The target is the flagellar protein FliL from Dissulfurispira sp.

Target sequence, possibly a single domain: MQLDPFITNIGSGKRFLKFSISIELSTPAMAEKAKAKTGMIRDAIIMLITSKTPDDVSSSEGKQQLKDELVTRLNQILGEDSIKNIYFTDFVMQ

Starting antibody Fv, numbered sequentially along each chain: VH: QVQLQESGPGLVKPSETLSLTCSISGVSLSSAIWSWIRQSPGKGLEWIGYIVVGGNANYNPSLKSRLTISVDTSKNQFSLKITSVTAADTAVYYCASIDFDISGALAYWGQGTPVTVSS VL: EIVLTQSPATLSVSPGGRASLSCRASQSIGTKLSWYQQKPGQAPRLVIYGASNRATDISPRFSGSRSGTDFNLTISRMQSGDFAVYFCQQSKSDPYTFGQGTKLEIK

Modelled complex:
Amino acid sequence: MQLDPFITNIGSGKRFLKFSISIELSTPAMAEKAKAKTGMIRDAIIMLITSKTPDDVSSSEGKQQLKDELVTRLNQILGEDSIKNIYFTDFVMQ
Amino acid sequence: QVQLQESGPGLVKPSETLSLTCSISGVSLSSAIWSWIRQSPGKGLEWIGYIVVGGNANYNPSLKSRLTISVDTSKNQFSLKITSVTAADTAVYYCASIDFDISGALAYWGQGTPVTVSS
Amino acid sequence: EIVLTQSPATLSVSPGGRASLSCRASQSIGTKLSWYQQKPGQAPRLVIYGASNRATDISPRFSGSRSGTDFNLTISRMQSGDFAVYFCQQSKSDPYTFGQGTKLEIK
Repeated sequence: MQLDPFITNIGSGKRFLKFSISIELSTPAMAEKAKAKTGMIRDAIIMLITSKTPDDVSSSEGKQQLKDELVTRLNQILGEDSIKNIYFTDFVMQ
Repeated sequence: QVQLQESGPGLVKPSETLSLTCSISGVSLSSAIWSWIRQSPGKGLEWIGYIVVGGNANYNPSLKSRLTISVDTSKNQFSLKITSVTAADTAVYYCASIDFDISGALAYWGQGTPVTVSS
Repeated sequence: EIVLTQSPATLSVSPGGRASLSCRASQSIGTKLSWYQQKPGQAPRLVIYGASNRATDISPRFSGSRSGTDFNLTISRMQSGDFAVYFCQQSKSDPYTFGQGTKLEIK
């Protein structure tokens, strides 16, 4: 399930982070539930991303930690074990 | 299709607050940087500011003390307020998207809404 | 703040002719300059971004170039729809700024 791109501030509010997320659902049946909750999912992603600093997301380790936190947060929205994995299909800081 | 549409009163009295809304369709607010621009005979095109969902507004310093730009994700809208308006605020107001994949150019524009400040 | 100075203020060109519009930045902006076309009663329309790249659905008759802080928009084989006001705009630093415009009119 590919989400529309995101752009938001990171750090002091002068830097932009543009990223795209693909969600791997545990079953095809979850696709309708996830689609119906796209607004809540996008809001949760923005809230988590804007809590990070540029340093938090600059490294491979930082990006992996962010993916793990996203999976946890989205499973709270959709139900346990709904999200198998999250992929950043684009991730650009300016 | 991404579409932007300005709305608000065309006439505002001096010293009152100008309030405009931009309605977006075809894309989520969190997918772009959203900006207000105005155009007047005296100052030409003037950048007012921009905002992202989950971020802070950035304002033109010459107007900053009178500006509020905000988002309403439930309505897929963003808005502009300018307090204490004068005749110098008479302009056509545009909303637009900034796209930094194209070097920060203003990719999509609303049609513009004329605002006159007059007693 | 970065000042963009456009010249000339008005340019008269015969149909089928060639127009060259200038925009000079008061300091370095790299390639973060865009050009917009505005017809009467309409919003500006993006023509060139990143100094030299044509926007979607813009004719190859439009060309942008940069030399240092000097930027040019060139329109070859002028057609009736090309007579408009053209603005440059920088997106390097806040506040984003526009040139004052060049009116391109029929000779």

All structures and binding changes here are computed predictions, and none has been checked by measurement.

What happens with H:isoleucine 33 to leucine, H:valine 53 to isoleucine and H:asparagine 56 to tyrosine? (H: and L: mark the antibody's heavy and light chains; target residues have no prefix.) H:Ile33 rests against Ile7 and Phe16, the H:Val53 backbone hydrogen-bonds to Thr8, and H:Asn56 grazes Asn9.

Result: Predicted binding is much weaker than for the parent sequence, meaning the best design so far. The mutant has no reliable modelled pose, and no single mutation can be blamed.

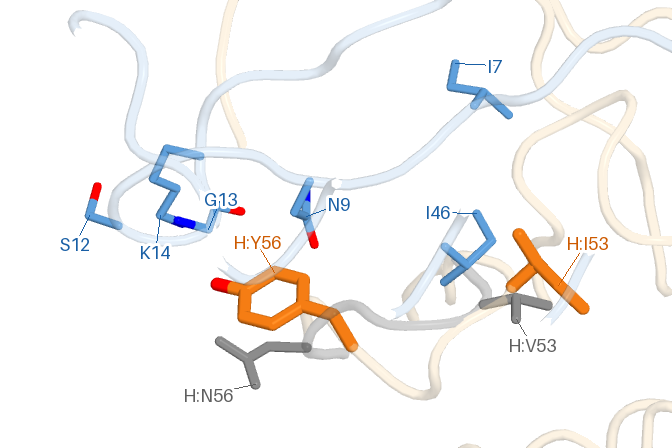
H:Asn56 to tyrosine and H:Val53 to isoleucine, overlaid on the parent's pose near Ile7, Asn9 and Ile46, with old side chains gray, new ones orange and target residues blue. Dashes in these pictures mark polar contacts in a single prediction; the text goes by what most predictions agree on, which may be fewer bonds.

What about H:serine 30 to alanine, H:valine 53 to proline and H:aspartate 101 to glutamine? H:Ser30 hydrogen-bonds to Arg42 and the Ile7 backbone and touches Ile46. H:Val53 bonds to Thr8, and H:Asp101 forms a salt bridge with Lys18.

Result: The mutant underperforms badly in silico and cannot be placed with confidence. Glutamine removes the salt bridge's negative charge, and proline restricts the backbone, so either could contribute.

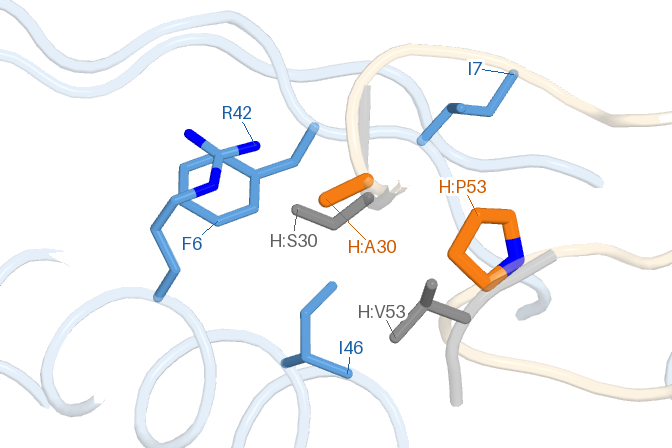
H:Ser30 to alanine and H:Val53 to proline, overlaid on the parent's pose near Ile7, Arg42 and Ile46.

How do H:serine 31 to aspartate, H:asparagine 58 to leucine and H:phenylalanine 100 to tryptophan fare? H:Ser31 hydrogen-bonds to Arg42 and the Pro5 backbone, H:Asn58 bonds to Lys14, and H:Phe100 lies against Ile7, Lys18 and Gln94.

Result: The combination is expected to hurt. Its pose is uncertain, but leucine cannot make asparagine's side-chain hydrogen bonds, and tryptophan may be too bulky here.

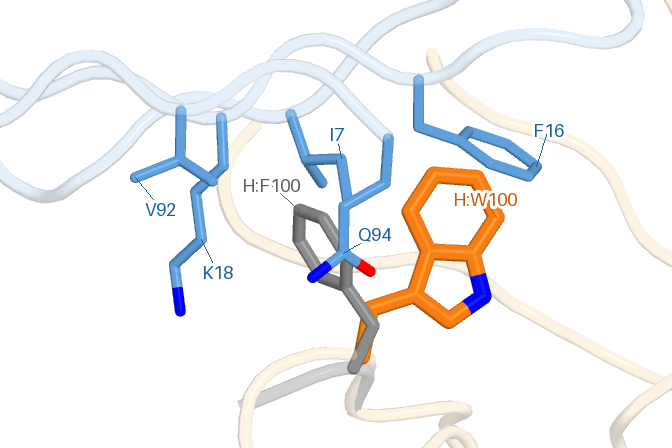
H:Phe100 to tryptophan, overlaid on the parent's pose among Ile7, Phe16, Lys18, Val92 and Gln94.

What follows from H:serine 30 to asparagine, H:alanine 32 to phenylalanine and H:aspartate 101 to serine? H:Ser30 contacts Ile7, Arg42 and Ile46, H:Ala32 brushes Ile7, and H:Asp101 pairs with Lys18.

Result: Predicted binding is far weaker, with no dependable pose. Crowding by the new ring and loss of the salt bridge are both plausible causes.

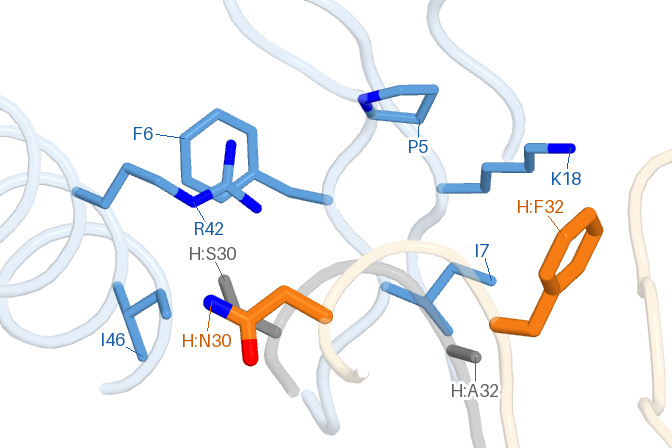
H:Ser30 to asparagine and H:Ala32 to phenylalanine, near Ile7, Arg42 and Ile46.

What does H:isoleucine 33 to leucine do alone? This CDR-H1 residue meets Ile7 and Phe16 on the target's strands.

Result: It underperforms in silico, and the complex is too uncertain to read. The two side chains are isomers, which suggests that shape matters in these surroundings.

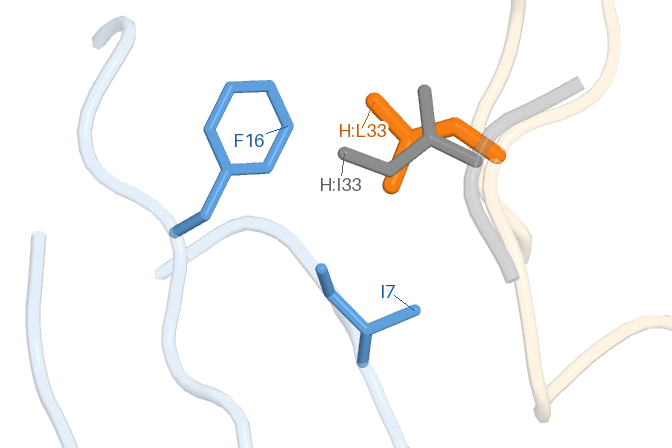
H:Ile33 to leucine, beside Ile7 and Phe16.

How about H:asparagine 56 to tyrosine, H:glycine 104 to phenylalanine and L:lysine 32 to aspartate? H:Asn56 only grazes Asn9, and the other two make no lasting target contact.

Result: Predicted binding is stronger, and this mutant becomes the parent sequence. H:Tyr56 leans on Asn9 and hydrogen-bonds to it through its own backbone. H:Phe104 in CDR-H3 reaches Phe16, while H:Phe100 gains contact with Phe16 and Val92. L:Asp32 still has no steady partner. The new rings probably bury more surface, though their effects are not separated.

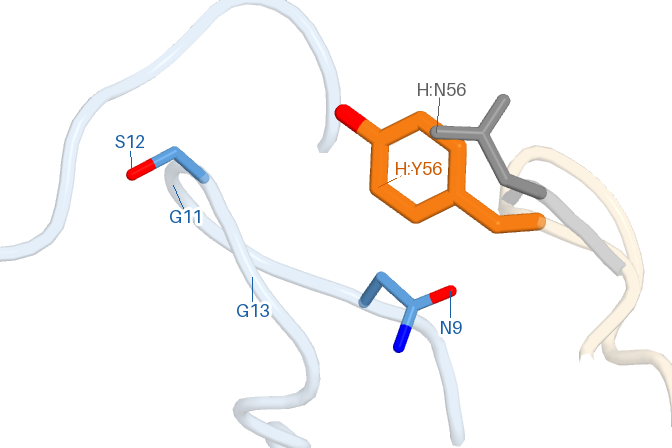
H:Asn56 to tyrosine, near Asn9, Gly11, Ser12 and Gly13.

What comes of H:isoleucine 33 to leucine, H:valine 53 to isoleucine and L:aspartate 94 to glutamine? H:Ile33 touches Ile7 and Phe16, H:Val53 bonds to Thr8, and L:Asp94 in this parent forms a salt bridge with Lys14.

Result: These mutations are expected to hurt greatly. No trustworthy pose emerges, so contacts cannot explain the drop.

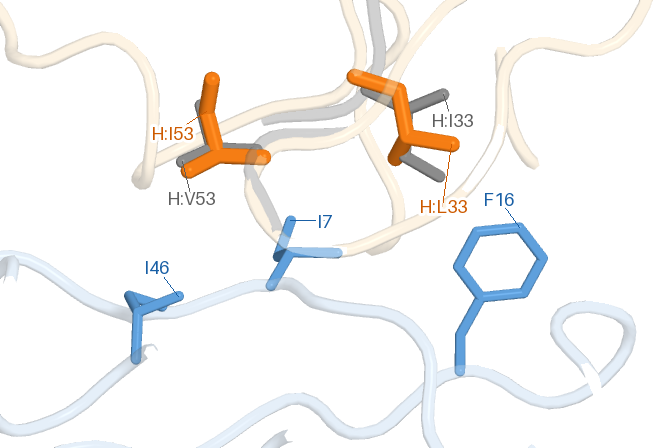
H:Val53 to isoleucine and H:Ile33 to leucine, near Ile7, Phe16 and Ile46.

And H:isoleucine 33 to leucine, H:tyrosine 50 to valine and L:aspartate 94 to glutamine? H:Tyr50 in CDR-H2 shares Phe16 with H:Ile33, which also touches Ile7, while L:Asp94 pairs with Lys14.

Result: The mutant outperforms in silico, and all three mutations enter the parent sequence. H:Leu33 keeps Ile7 and Phe16, and H:Val50 still meets Phe16. L:Gln94 lies against Lys14 and hydrogen-bonds to its backbone. H:Val52 gains Ile7 and H:Phe100 gains Leu17, while H:Ser28 releases Arg42 and H:Ser30 loses its backbone bond to Ile7.

Leucine alone was unfavorable in the starting design, so context seems to matter. The smaller H:Val50 may make room for it around Phe16, although keeping H:Val53 could also explain the contrast with the previous mutant.

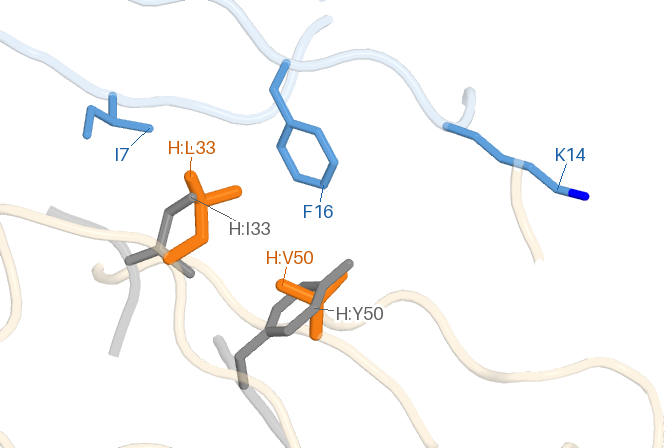
H:Ile33 to leucine and H:Tyr50 to valine, near Ile7, Lys14 and Phe16.

What is the effect of H:isoleucine 102 to methionine? This CDR-H3 residue has no persistent contact with the target.

Result: The mutation is expected to help and joins the parent sequence. Methionine makes no persistent contact either, so the contacts leave the gain unexplained.

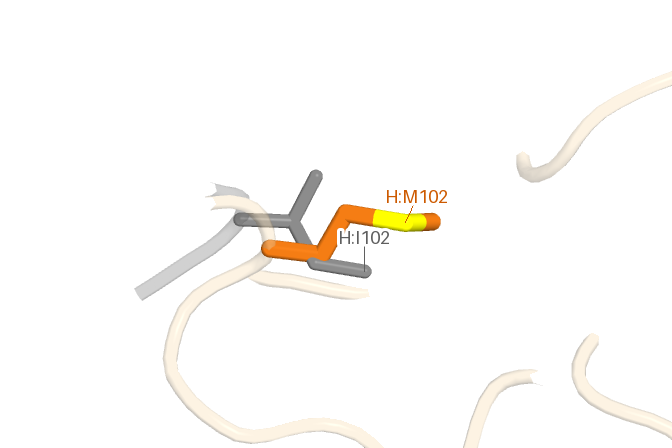
H:Ile102 to methionine, with no target residue close enough to draw.

How does H:phenylalanine 104 to aspartate fare? The ring sits against Phe16 and Gln94.

Result: Predicted binding is much weaker. Aspartate loses Phe16 and only skims Gln94, and new H:Tyr56 contacts with Gly11, Ser12 and Gly13 do not compensate. This single mutation suggests that the site suits a large hydrophobic side chain far better than a small charged one.

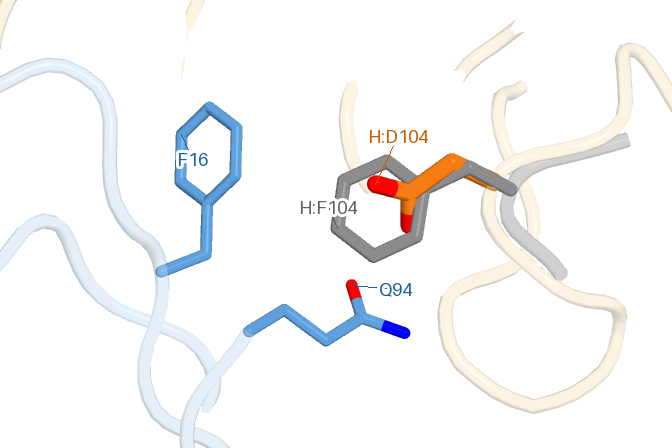
H:Phe104 to aspartate, with Phe16 and Gln94.

What about H:serine 31 to asparagine, H:valine 50 to alanine and H:valine 52 to proline? In the current parent, H:Ser31 brushes Ile7, H:Val50 brushes Phe16, and H:Val52 rests on Thr8 and Phe16.

Result: The mutant underperforms by a wide margin in silico. H:Asn31 still brushes Ile7, H:Ala50 meets Phe16, and H:Pro52 touches Ile7, Thr8 and Phe16. H:Tyr56 trades its Gly11 bond for contact with Gly13, and H:Asn58 bonds to Asn9 and Gly13. However, H:Phe104 loses Phe16 and H:Phe100 loses Gln94, and that lost aromatic packing may outweigh the gains.

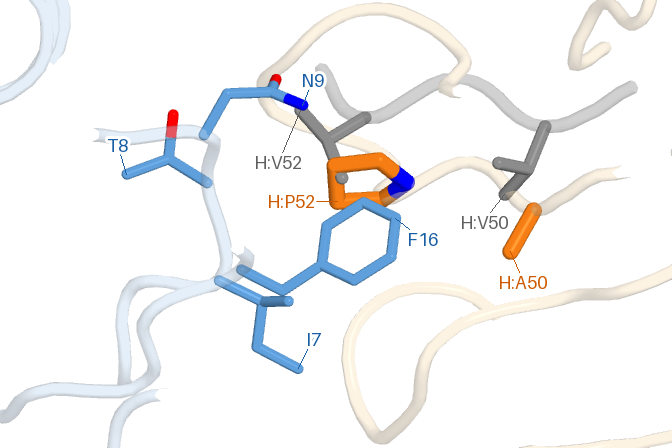
H:Val52 to proline and H:Val50 to alanine, near Ile7, Thr8, Asn9 and Phe16.

What happens with H:leucine 33 to serine, H:tyrosine 56 to isoleucine and L:glutamine 94 to aspartate? H:Leu33 covers Ile7 and Phe16, and L:Gln94 touches Lys14. H:Tyr56 lies against Asn9, Ser12 and Thr50, with hydrogen bonds to Asn9 and the Gly11 backbone.

Result: Predicted binding is far weaker, and the mutant cannot be reliably positioned. Serine is probably too small and polar for the hydrophobic patch, and isoleucine lacks tyrosine's reach and hydroxyl.

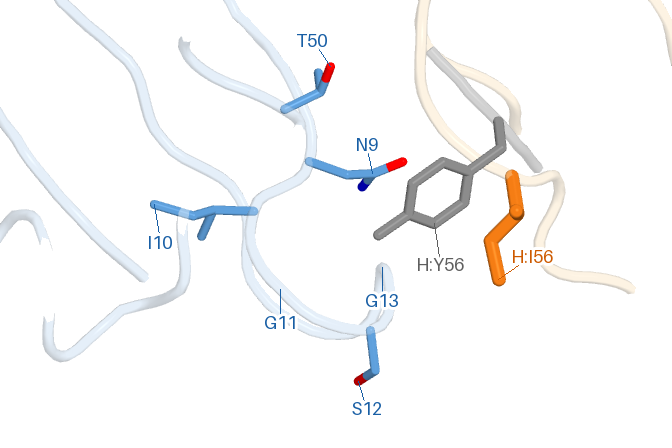
H:Tyr56 to isoleucine, near Asn9, Gly11, Ser12 and Thr50.

How do H:glycine 55 to alanine, H:tyrosine 56 to phenylalanine and H:aspartate 101 to leucine compare with the parent? H:Gly55 grazes Asn9, H:Tyr56 contacts Asn9, Gly11, Ser12 and Thr50, and H:Asp101 pairs with Lys18.

Result: Together they are expected to hurt substantially. H:Ala55 skims Thr8 and Asn9, while H:Phe56 touches Asn9 and Gly13 without the earlier hydrogen bonds. H:Leu101 meets Lys18 but cannot pair with its charge. H:Val52 also loses Thr8, although H:Asn58 gains a bond to Gly13. The missing salt bridge and H:Tyr56 hydrogen bonds are likely contributors.

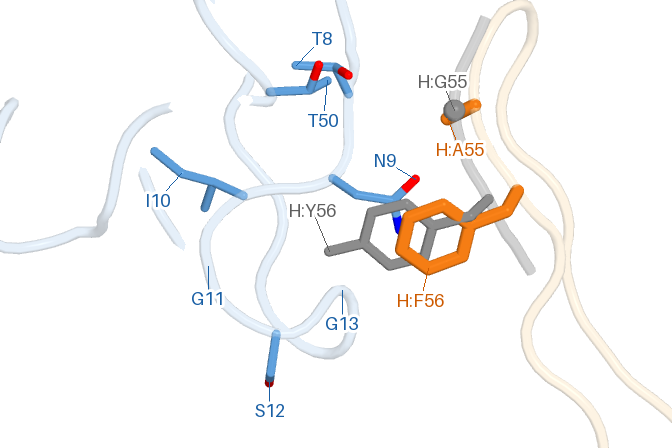
H:Tyr56 to phenylalanine and H:Gly55 to alanine, near Thr8, Asn9, Gly11, Gly13 and Thr50.

What does L:tyrosine 96 to phenylalanine do? This CDR-L3 residue just reaches Phe16.

Result: Predicted binding is about the same, and the parent sequence stays. The faint contact disappears, while H:Tyr56 and L:Gln94 gain bonds to the backbones of Gly13 and Lys14, respectively. The L:Tyr96 hydroxyl appears dispensable.

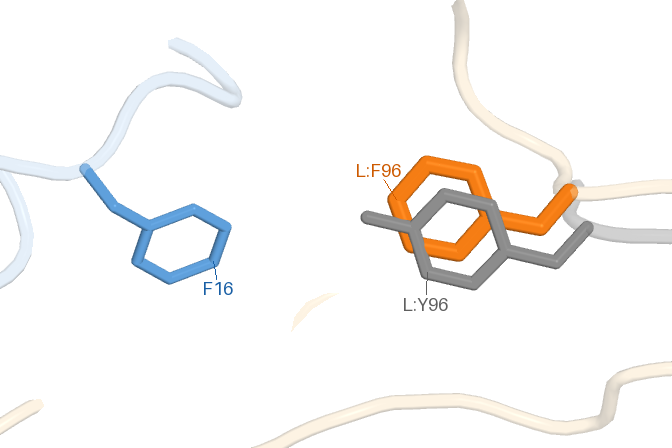
L:Tyr96 to phenylalanine, with Phe16.

And L:alanine 51 to aspartate? This CDR-L2 residue has no stable target contact.

Result: The mutant roughly ties in silico and is not kept. Aspartate finds no steady partner either, which probably explains why it makes so little difference.

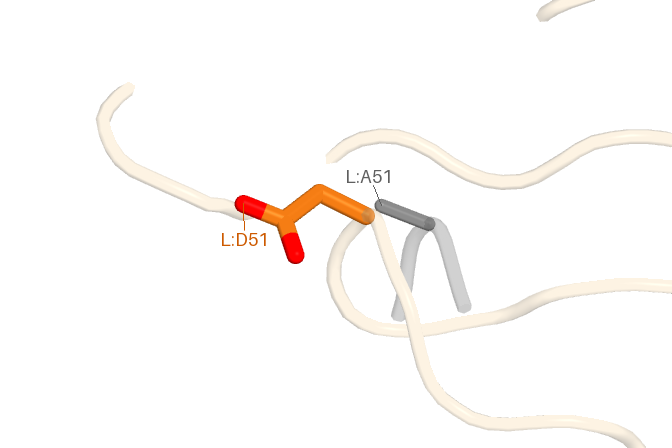
L:Ala51 to aspartate, with no target residue near enough to show.

The best design carries H:Leu33, H:Val50, H:Tyr56, H:Met102, H:Phe104, L:Asp32 and L:Gln94. Its predicted binding is much stronger than the starting antibody's, and its interface is modelled with moderate confidence.

Final sequence: VH: QVQLQESGPGLVKPSETLSLTCSISGVSLSSALWSWIRQSPGKGLEWIGVIVVGGYANYNPSLKSRLTISVDTSKNQFSLKITSVTAADTAVYYCASIDFDMSFALAYWGQGTPVTVSS VL: EIVLTQSPATLSVSPGGRASLSCRASQSIGTDLSWYQQKPGQAPRLVIYGASNRATDISPRFSGSRSGTDFNLTISRMQSGDFAVYFCQQSKSQPYTFGQGTKLEIK

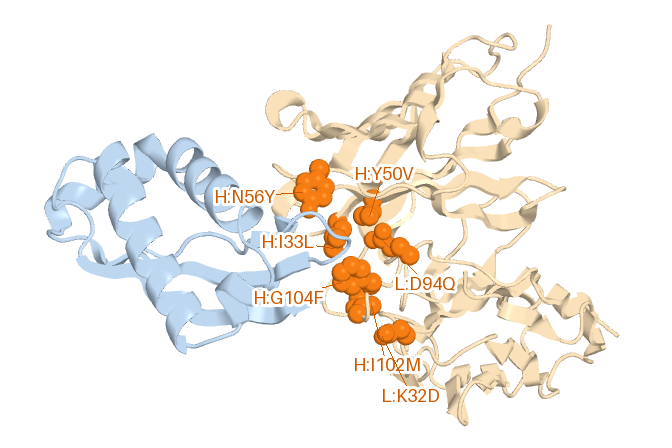
The final complex, with the target pale blue, the antibody pale orange and side chains that differ from the start as orange spheres.

The predictions favor hydrophobic cover over FliL's strands around Ile7 and Phe16, supplied by the aromatic H:Phe100 and H:Phe104 and the aliphatic H:Leu33 and H:Val52. Around that core, they favor H:Tyr56 for packing and hydrogen bonds at Asn9 and the adjoining loop, and the negative H:Asp101 opposite Lys18. L:Gln94 can meet Lys14 without a charge, and H:Met102 is preferred for reasons the contacts do not reveal.

The clearest thing to avoid is aspartate in place of H:Phe104. H:Leu33 is favored only in designs that also carry H:Val50. Mutants that replace H:Ser30, H:Val53, H:Tyr56 or H:Asp101 all fare much worse in silico, though each carries other mutations too, so those warnings are less certain.